# A nanobody loop against a bacterial PqqD family protein

A phenylalanine on one of the target's helices lies at the heart of this site, within reach of neighbouring side chains from the nanobody's CDR3 loop. The target is a bacterial PqqD family protein, and the site spans helices, a strand edge and short loops.

Target sequence: MEQYPLKSKDTAHRTLGEEAVVVNFQSSFFYHLNPVGTFIWEHCDGEHTVAQIAAALTAEYQVTTQEAAQDCRQFIGELVTEGLLNWRSPRES

Starting nanobody: QVQLVESGGGLVQAGGSLRLSCAASGSISSVNERGWYRQAPGKQRELVATINTGGTIKYADSVKGRFTISRDNAKNTVYLQMNSLKPEDTAVYYCRHINLRRFISISYWGQGTQVTVSS

The two are predicted to dock like this:
Amino acid sequence: MEQYPLKSKDTAHRTLGEEAVVVNFQSSFFYHLNPVGTFIWEHCDGEHTVAQIAAALTAEYQVTTQEAAQDCRQFIGELVTEGLLNWRSPRES
Amino acid sequence: QVQLVESGGGLVQAGGSLRLSCAASGSISSVNERGWYRQAPGKQRELVATINTGGTIKYADSVKGRFTISRDNAKNTVYLQMNSLKPEDTAVYYCRHINLRRFISISYWGQGTQVTVSS
């Protein structure tokens, strides 16, 4: 039941410095991620659980474990709703 | 998602005035920015004016003192009052809306309205 967020094939993205730009090909909407958002986005590769991304966030930024978990769940959920991420089944390896 | 409808463009004599409107509908965030950009033929799109939910307003130097941006929150509409129009103000004017969220901002563009200033 662990969820692995994965960048949708229907997106294009580029990171310049610490900030990413994402375009959803289906909607043509343009998304700009700040440094924290970009950090979370870069970990949405289908190989990290939401909990692992939250742990990485607490290691990189001055946030509590509870704040990181809440922020990651809420933000990743928003990106799934926007069609930028999908959920992938756990890898067996 | 946000949809934008621009209106108020047209043909006007130099020295005249026009008022552009940009009405927004859909999923508008509580923190947002809306503004006007313009693009003349063969040129890149440039900022004209913006207003955010905090009340911060920015103008391009070329329009300061002549253009005024304002907002009616009840109608989700932003206006651009353009006075003392010059031929160099001729362009397609685009409304841009930005929903600002904690980690992400989402940009939406109108289809544009033509403003033509004749001498």

Every structure here, and every gain, loss or lack of change, is a computed estimate rather than a measurement. Numbering runs sequentially along each chain and follows no antibody scheme.

That phenylalanine is the target's F75, touched by the binder's F103 and I104. The backbones of the binder's F103, S105 and S107 hydrogen-bond to those of the target's N34, H32 and F30, pairing like adjacent strands. Each round mutates the best design so far, called the template, and is judged against it.

## CDR3 at the helices and strand edge

After R102V, does the binder bind the target more or less avidly? Much less avidly, the prediction says. In the template, CDR3 residue R102 forms a salt bridge with the target's D71 and a backbone hydrogen bond to N34. The valine variant has no reliable pose. Valine is short and uncharged, so the missing salt bridge is a plausible cause.

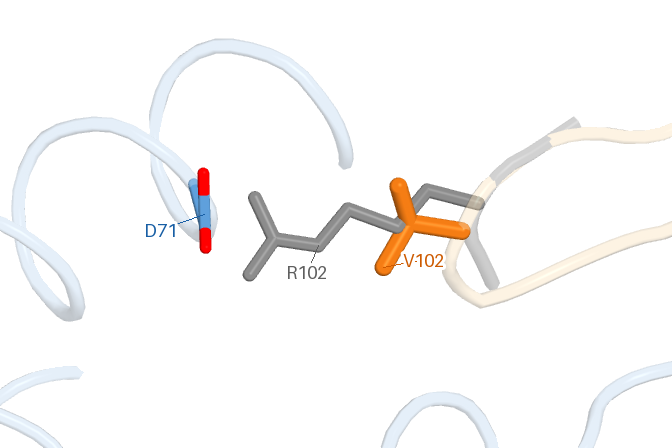
R102V beside the target's D71, with the old side chain gray, the new one orange and target residues blue. In every panel, a dashed line is a polar contact in that particular model; a bond that most other predictions lack is treated as absent in the text.

Can you tell me whether S105G improves or worsens binding? It is predicted to worsen it sharply. S105 pairs with the target's H32 through its backbone, and with glycine the binder no longer docks convincingly. Glycine can make the same backbone bonds, but its flexibility may make an extended strand costlier to hold.

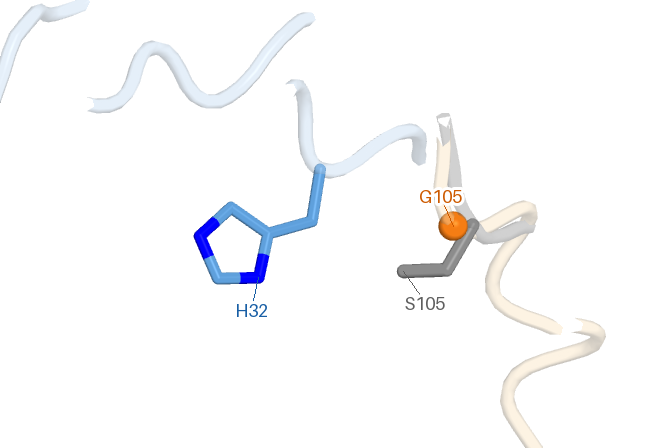
S105G beside the target's H32.

Would the F103H variant be a stronger or a weaker candidate? Weaker, by the computed estimate. F103 rests against the target's V36, G37, D71 and F75. Histidine keeps these contacts and the backbone pairing, and adds hydrogen bonds to N34 and D71, while the binder's R102 now also leans on D71. The new bonds apparently do not repay the cost of placing a polar ring in a largely nonpolar pocket.

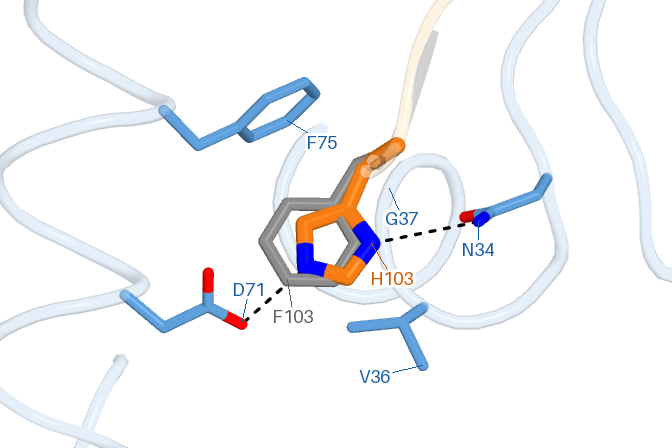
F103H among the target's N34, V36, G37, D71 and F75.

How does F103E change predicted affinity? It lowers it greatly, and no dependable pose emerges. Glutamate would replace the ring with a negative charge near the target's V36, F75 and acidic D71. Burial and charge repulsion probably both count against it.

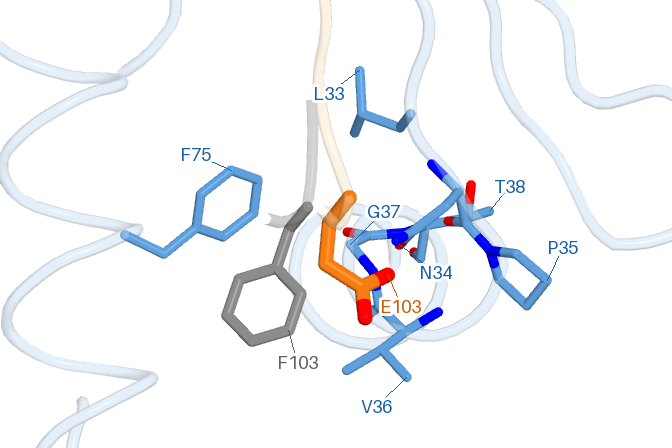
F103E laid onto the template's pose, with the target's L33, N34, P35, V36, G37, T38 and F75.

## Along CDR3 and out to CDR2

What happens to binding in the Y108L variant? It is expected to go up. At the end of CDR3, Y108 lies against the target's F29, whereas leucine reaches both F29 and S28. The binder's I106 also gains contact with F29, as its framework residue Q1 loses it. The smaller side chain may let the loop settle more snugly here. Y108L joins the template.

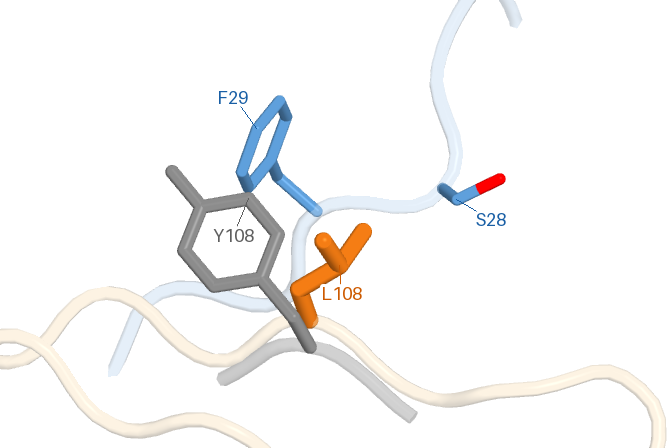
Y108L beside the target's S28 and F29.

After F103L and S105V together, does the binder bind more or less avidly? Far less avidly, as modelled. F103 fills the pocket by the target's F75 and S105 pairs with H32, but the double mutant has no trustworthy pose. Leucine removes the flat ring, and valine adds a branch on the paired strand. This round cannot divide the blame.

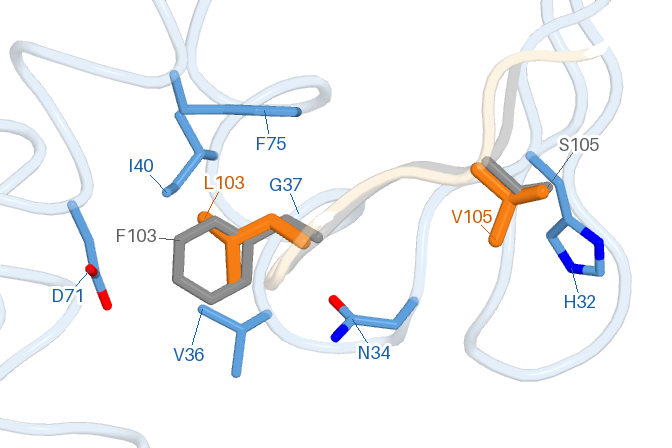
F103L and S105V with the target's H32, N34, V36, G37, I40, D71 and F75.

Does K58N improve or worsen binding? Neither; the prediction looks neutral. This CDR2 position makes no lasting contact with the target as lysine or asparagine, which probably explains why losing the charge matters so little. The template keeps K58.

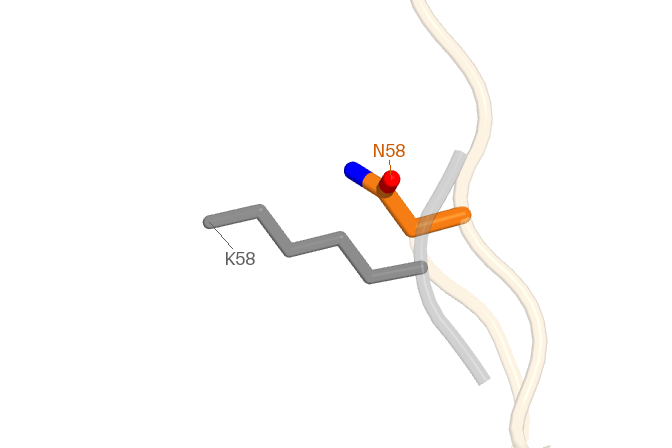
K58N, with no target residue close enough to be drawn.

Would the I104M variant be a stronger or a weaker candidate? Stronger, the calculation suggests. I104 touches the target's Y31, L33 and F75. Methionine gives up Y31, keeps L33 and F75, and reaches L79. Its long, unbranched chain seems better able to follow the hydrophobic groove between strand and helix. I104M is carried forward.

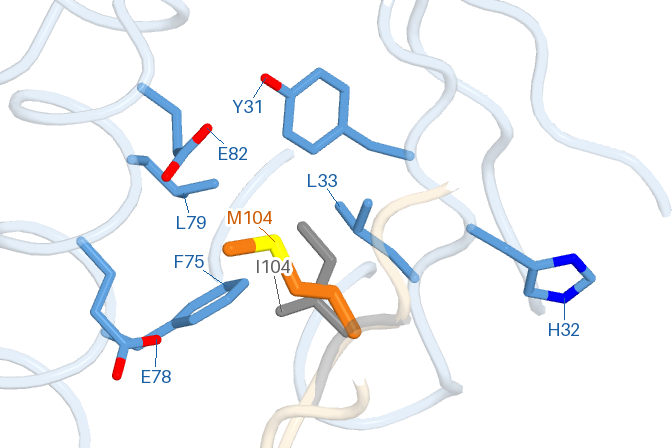
I104M among the target's Y31, H32, L33, F75, E78, L79 and E82.

How do F103I and S107P together change affinity? They are predicted to lower it steeply, leaving no credible pose. In the template, F103 occupies its pocket and S107 pairs with the target's F30. Isoleucine is shaped quite unlike a ring, and proline lacks the backbone NH used in strand pairing. Either or both could be responsible.

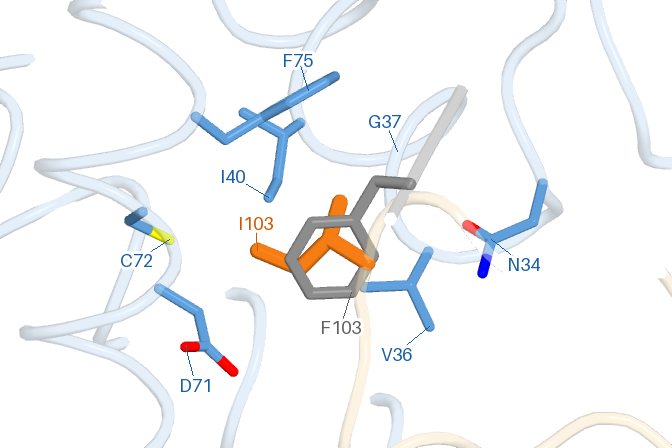
F103I with the target's N34, V36, G37, I40, D71, C72 and F75.

## CDR1 and the flanks of CDR3

What happens to binding in the variant with V31N and S107E? It is expected to stay put. The binder's position 31, in CDR1, has no steady hold on the target before or after. E107 preserves the backbone pairing with the target's F30 and adds a hydrogen bond to H32. Elsewhere, the binder's Q1 regains the target's F29 and I106 loses touch with E82. These shifts bring no net benefit, and the template is unchanged.

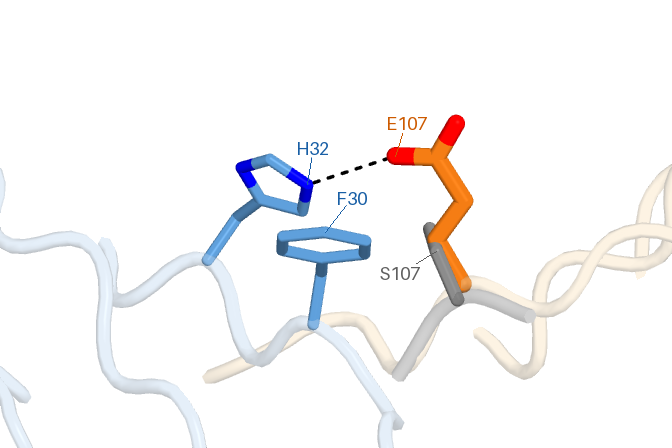
S107E beside the target's F30 and H32.

After S107E alone, does the binder bind more or less avidly? Apparently neither; modelled binding is about the same. Glutamate keeps serine's backbone link to the target's F30 and also lies against that residue, this time without the bond to H32. The position seems to rely mainly on its backbone, so S107 stays for this round.

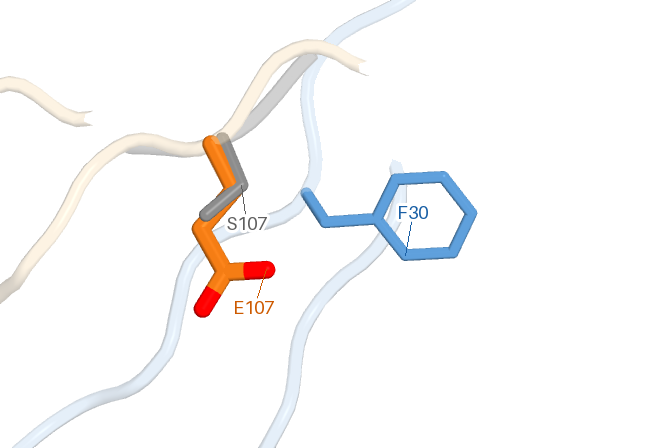
S107E beside the target's F30.

Can you tell me whether S29L improves or worsens binding? Neither, as far as the prediction can tell. The binder's position 29, in CDR1, makes no consistent target contact as serine or leucine, so the added hydrophobic surface probably goes unused. I106 loses its contact with the target's E82 without evident cost. The mutation is not kept.

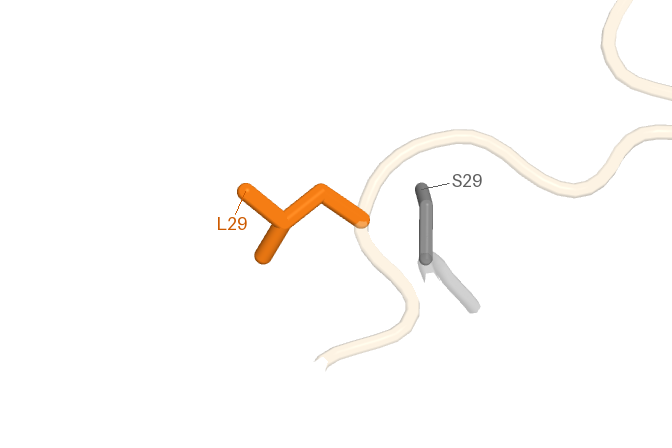
S29L, with no target residue near enough to be drawn.

Would a variant with R101L and S107E be a stronger or a weaker candidate? Stronger, according to the prediction. In the template, CDR3 residue R101 forms a salt bridge with the target's E82, while leucine only grazes E78. E107 keeps the backbone pairing with F30, rests against it and hydrogen-bonds to H32.

Since S107E alone is neutral on the same template, the gain points to R101L, by itself or in concert with E107. The contacts do not explain why giving up a salt bridge should help, though exposed ion pairs often contribute little. Both mutations enter the template.

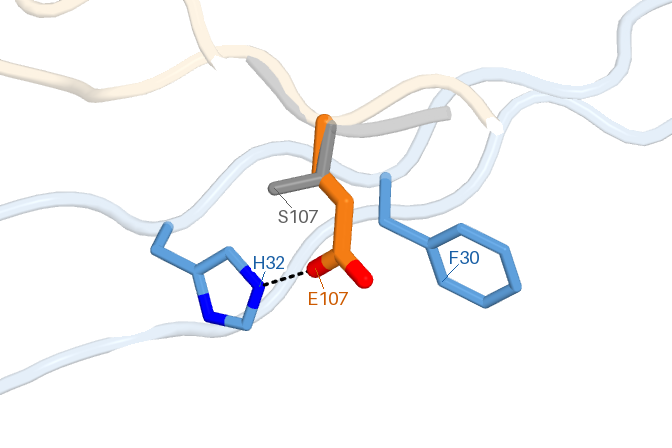
S107E with the target's F30 and H32.

## The hydrophobic face of CDR3

How does I106K change affinity? The computed affinity falls. I106 sits against the target's F29, Y31 and E82. Lysine keeps these contacts and adds a salt bridge to E82, and the binder's M104 picks up Y31. Despite these additions, taking a charge partly out of water beside aromatic rings may cost more than the ion pair returns. I106 stays.

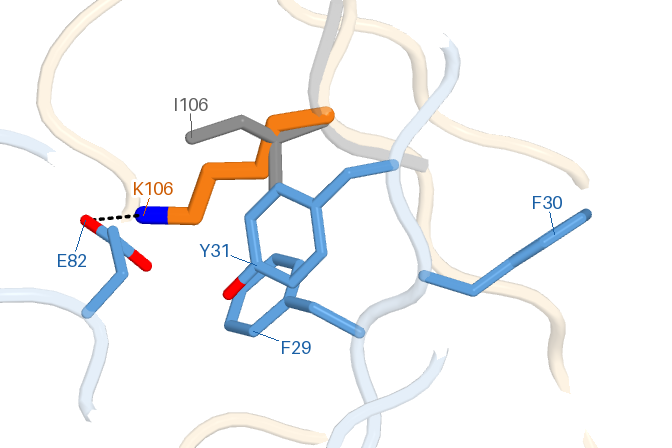
I106K among the target's F29, F30, Y31 and E82.

What happens to binding in the variant with M104W and L108F? It is predicted to drop a long way. Tryptophan keeps methionine's contacts with the target's L33, F75 and L79, spreads onto Y31, E78 and E82, and hydrogen-bonds to E78. F108 holds F29 but loses S28. Meanwhile the binder's F103 stops resting against N34, and I106 loses F29 and E82. The bulkier side chains may push their neighbours out of place, though neither is tested alone.

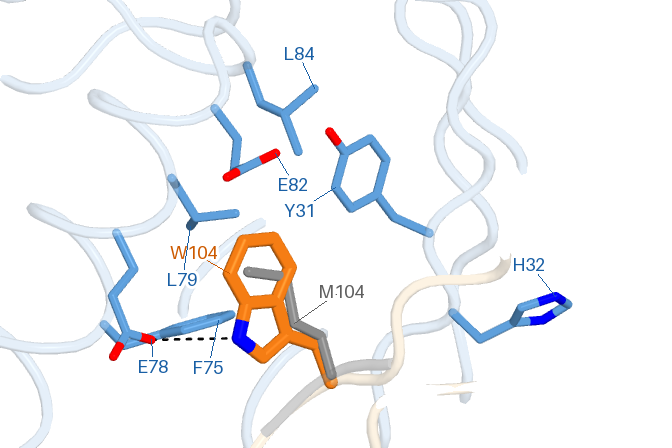
M104W among the target's Y31, H32, F75, E78, L79, E82 and L84.

After F103L and L108Y, does the binder bind more or less avidly? Less avidly, the modelling indicates. L103 retains the backbone pairing and most of the pocket but no longer reaches the target's D71. Y108 loses S28, and the binder's I106 loses F29, undoing the contacts gained with Y108L. That reversal probably contributes, and the cost of F103L cannot be separated from it. Leucine at 103 does allow a pose here, hinting that S105V played a part in the earlier loss of docking, although the templates differ.

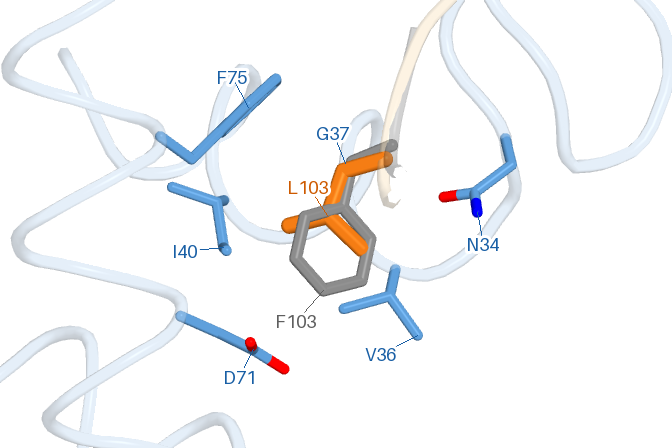
F103L among the target's N34, V36, G37, I40, D71 and F75.

## What this target wants from a binder

The best design carries R101L, I104M, S107E and Y108L. Its predicted binding is far better than that of the starting nanobody, and its interface is modelled with moderate confidence.

Final nanobody: QVQLVESGGGLVQAGGSLRLSCAASGSISSVNERGWYRQAPGKQRELVATINTGGTIKYADSVKGRFTISRDNAKNTVYLQMNSLKPEDTAVYYCRHINLLRFMSIELWGQGTQVTVSS

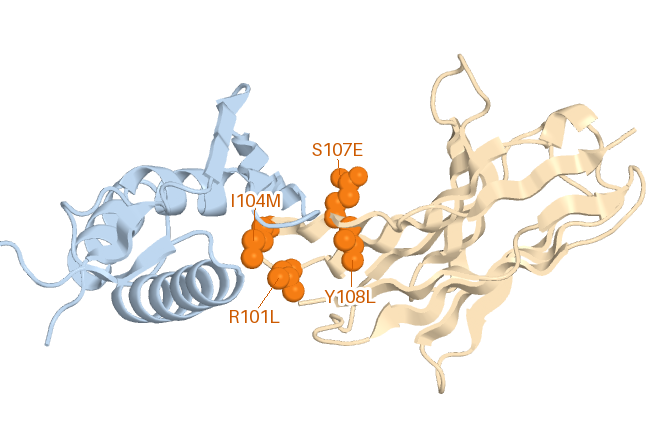
The whole final complex, with the target pale blue, the binder pale orange and side chains that differ from the start as orange spheres.

The predictions favor an extended CDR3 whose backbone at 103, 105 and 107 pairs with the target's N34, H32 and F30. Serine suits 105, where glycine fares badly. Position 107 accepts serine or glutamate, and proline there is suspect.

Around that strand, they favor arginine at 102 facing the target's D71, and phenylalanine at 103 in the pocket by V36, G37 and F75. Position 104 does best with a slender methionine reaching L33, F75 and L79. Isoleucine at 106 and leucine at 108 cover the area around the target's F29, and leucine is preferred at 101 when paired with E107. The mutations tried in CDR1 and CDR2 make little difference.

The predictions argue against polar or charged replacements at 103, lysine at 106, and bulky rings introduced together at 104 and 108. On this surface, a close nonpolar fit appears to count for more than an extra hydrogen bond or salt bridge.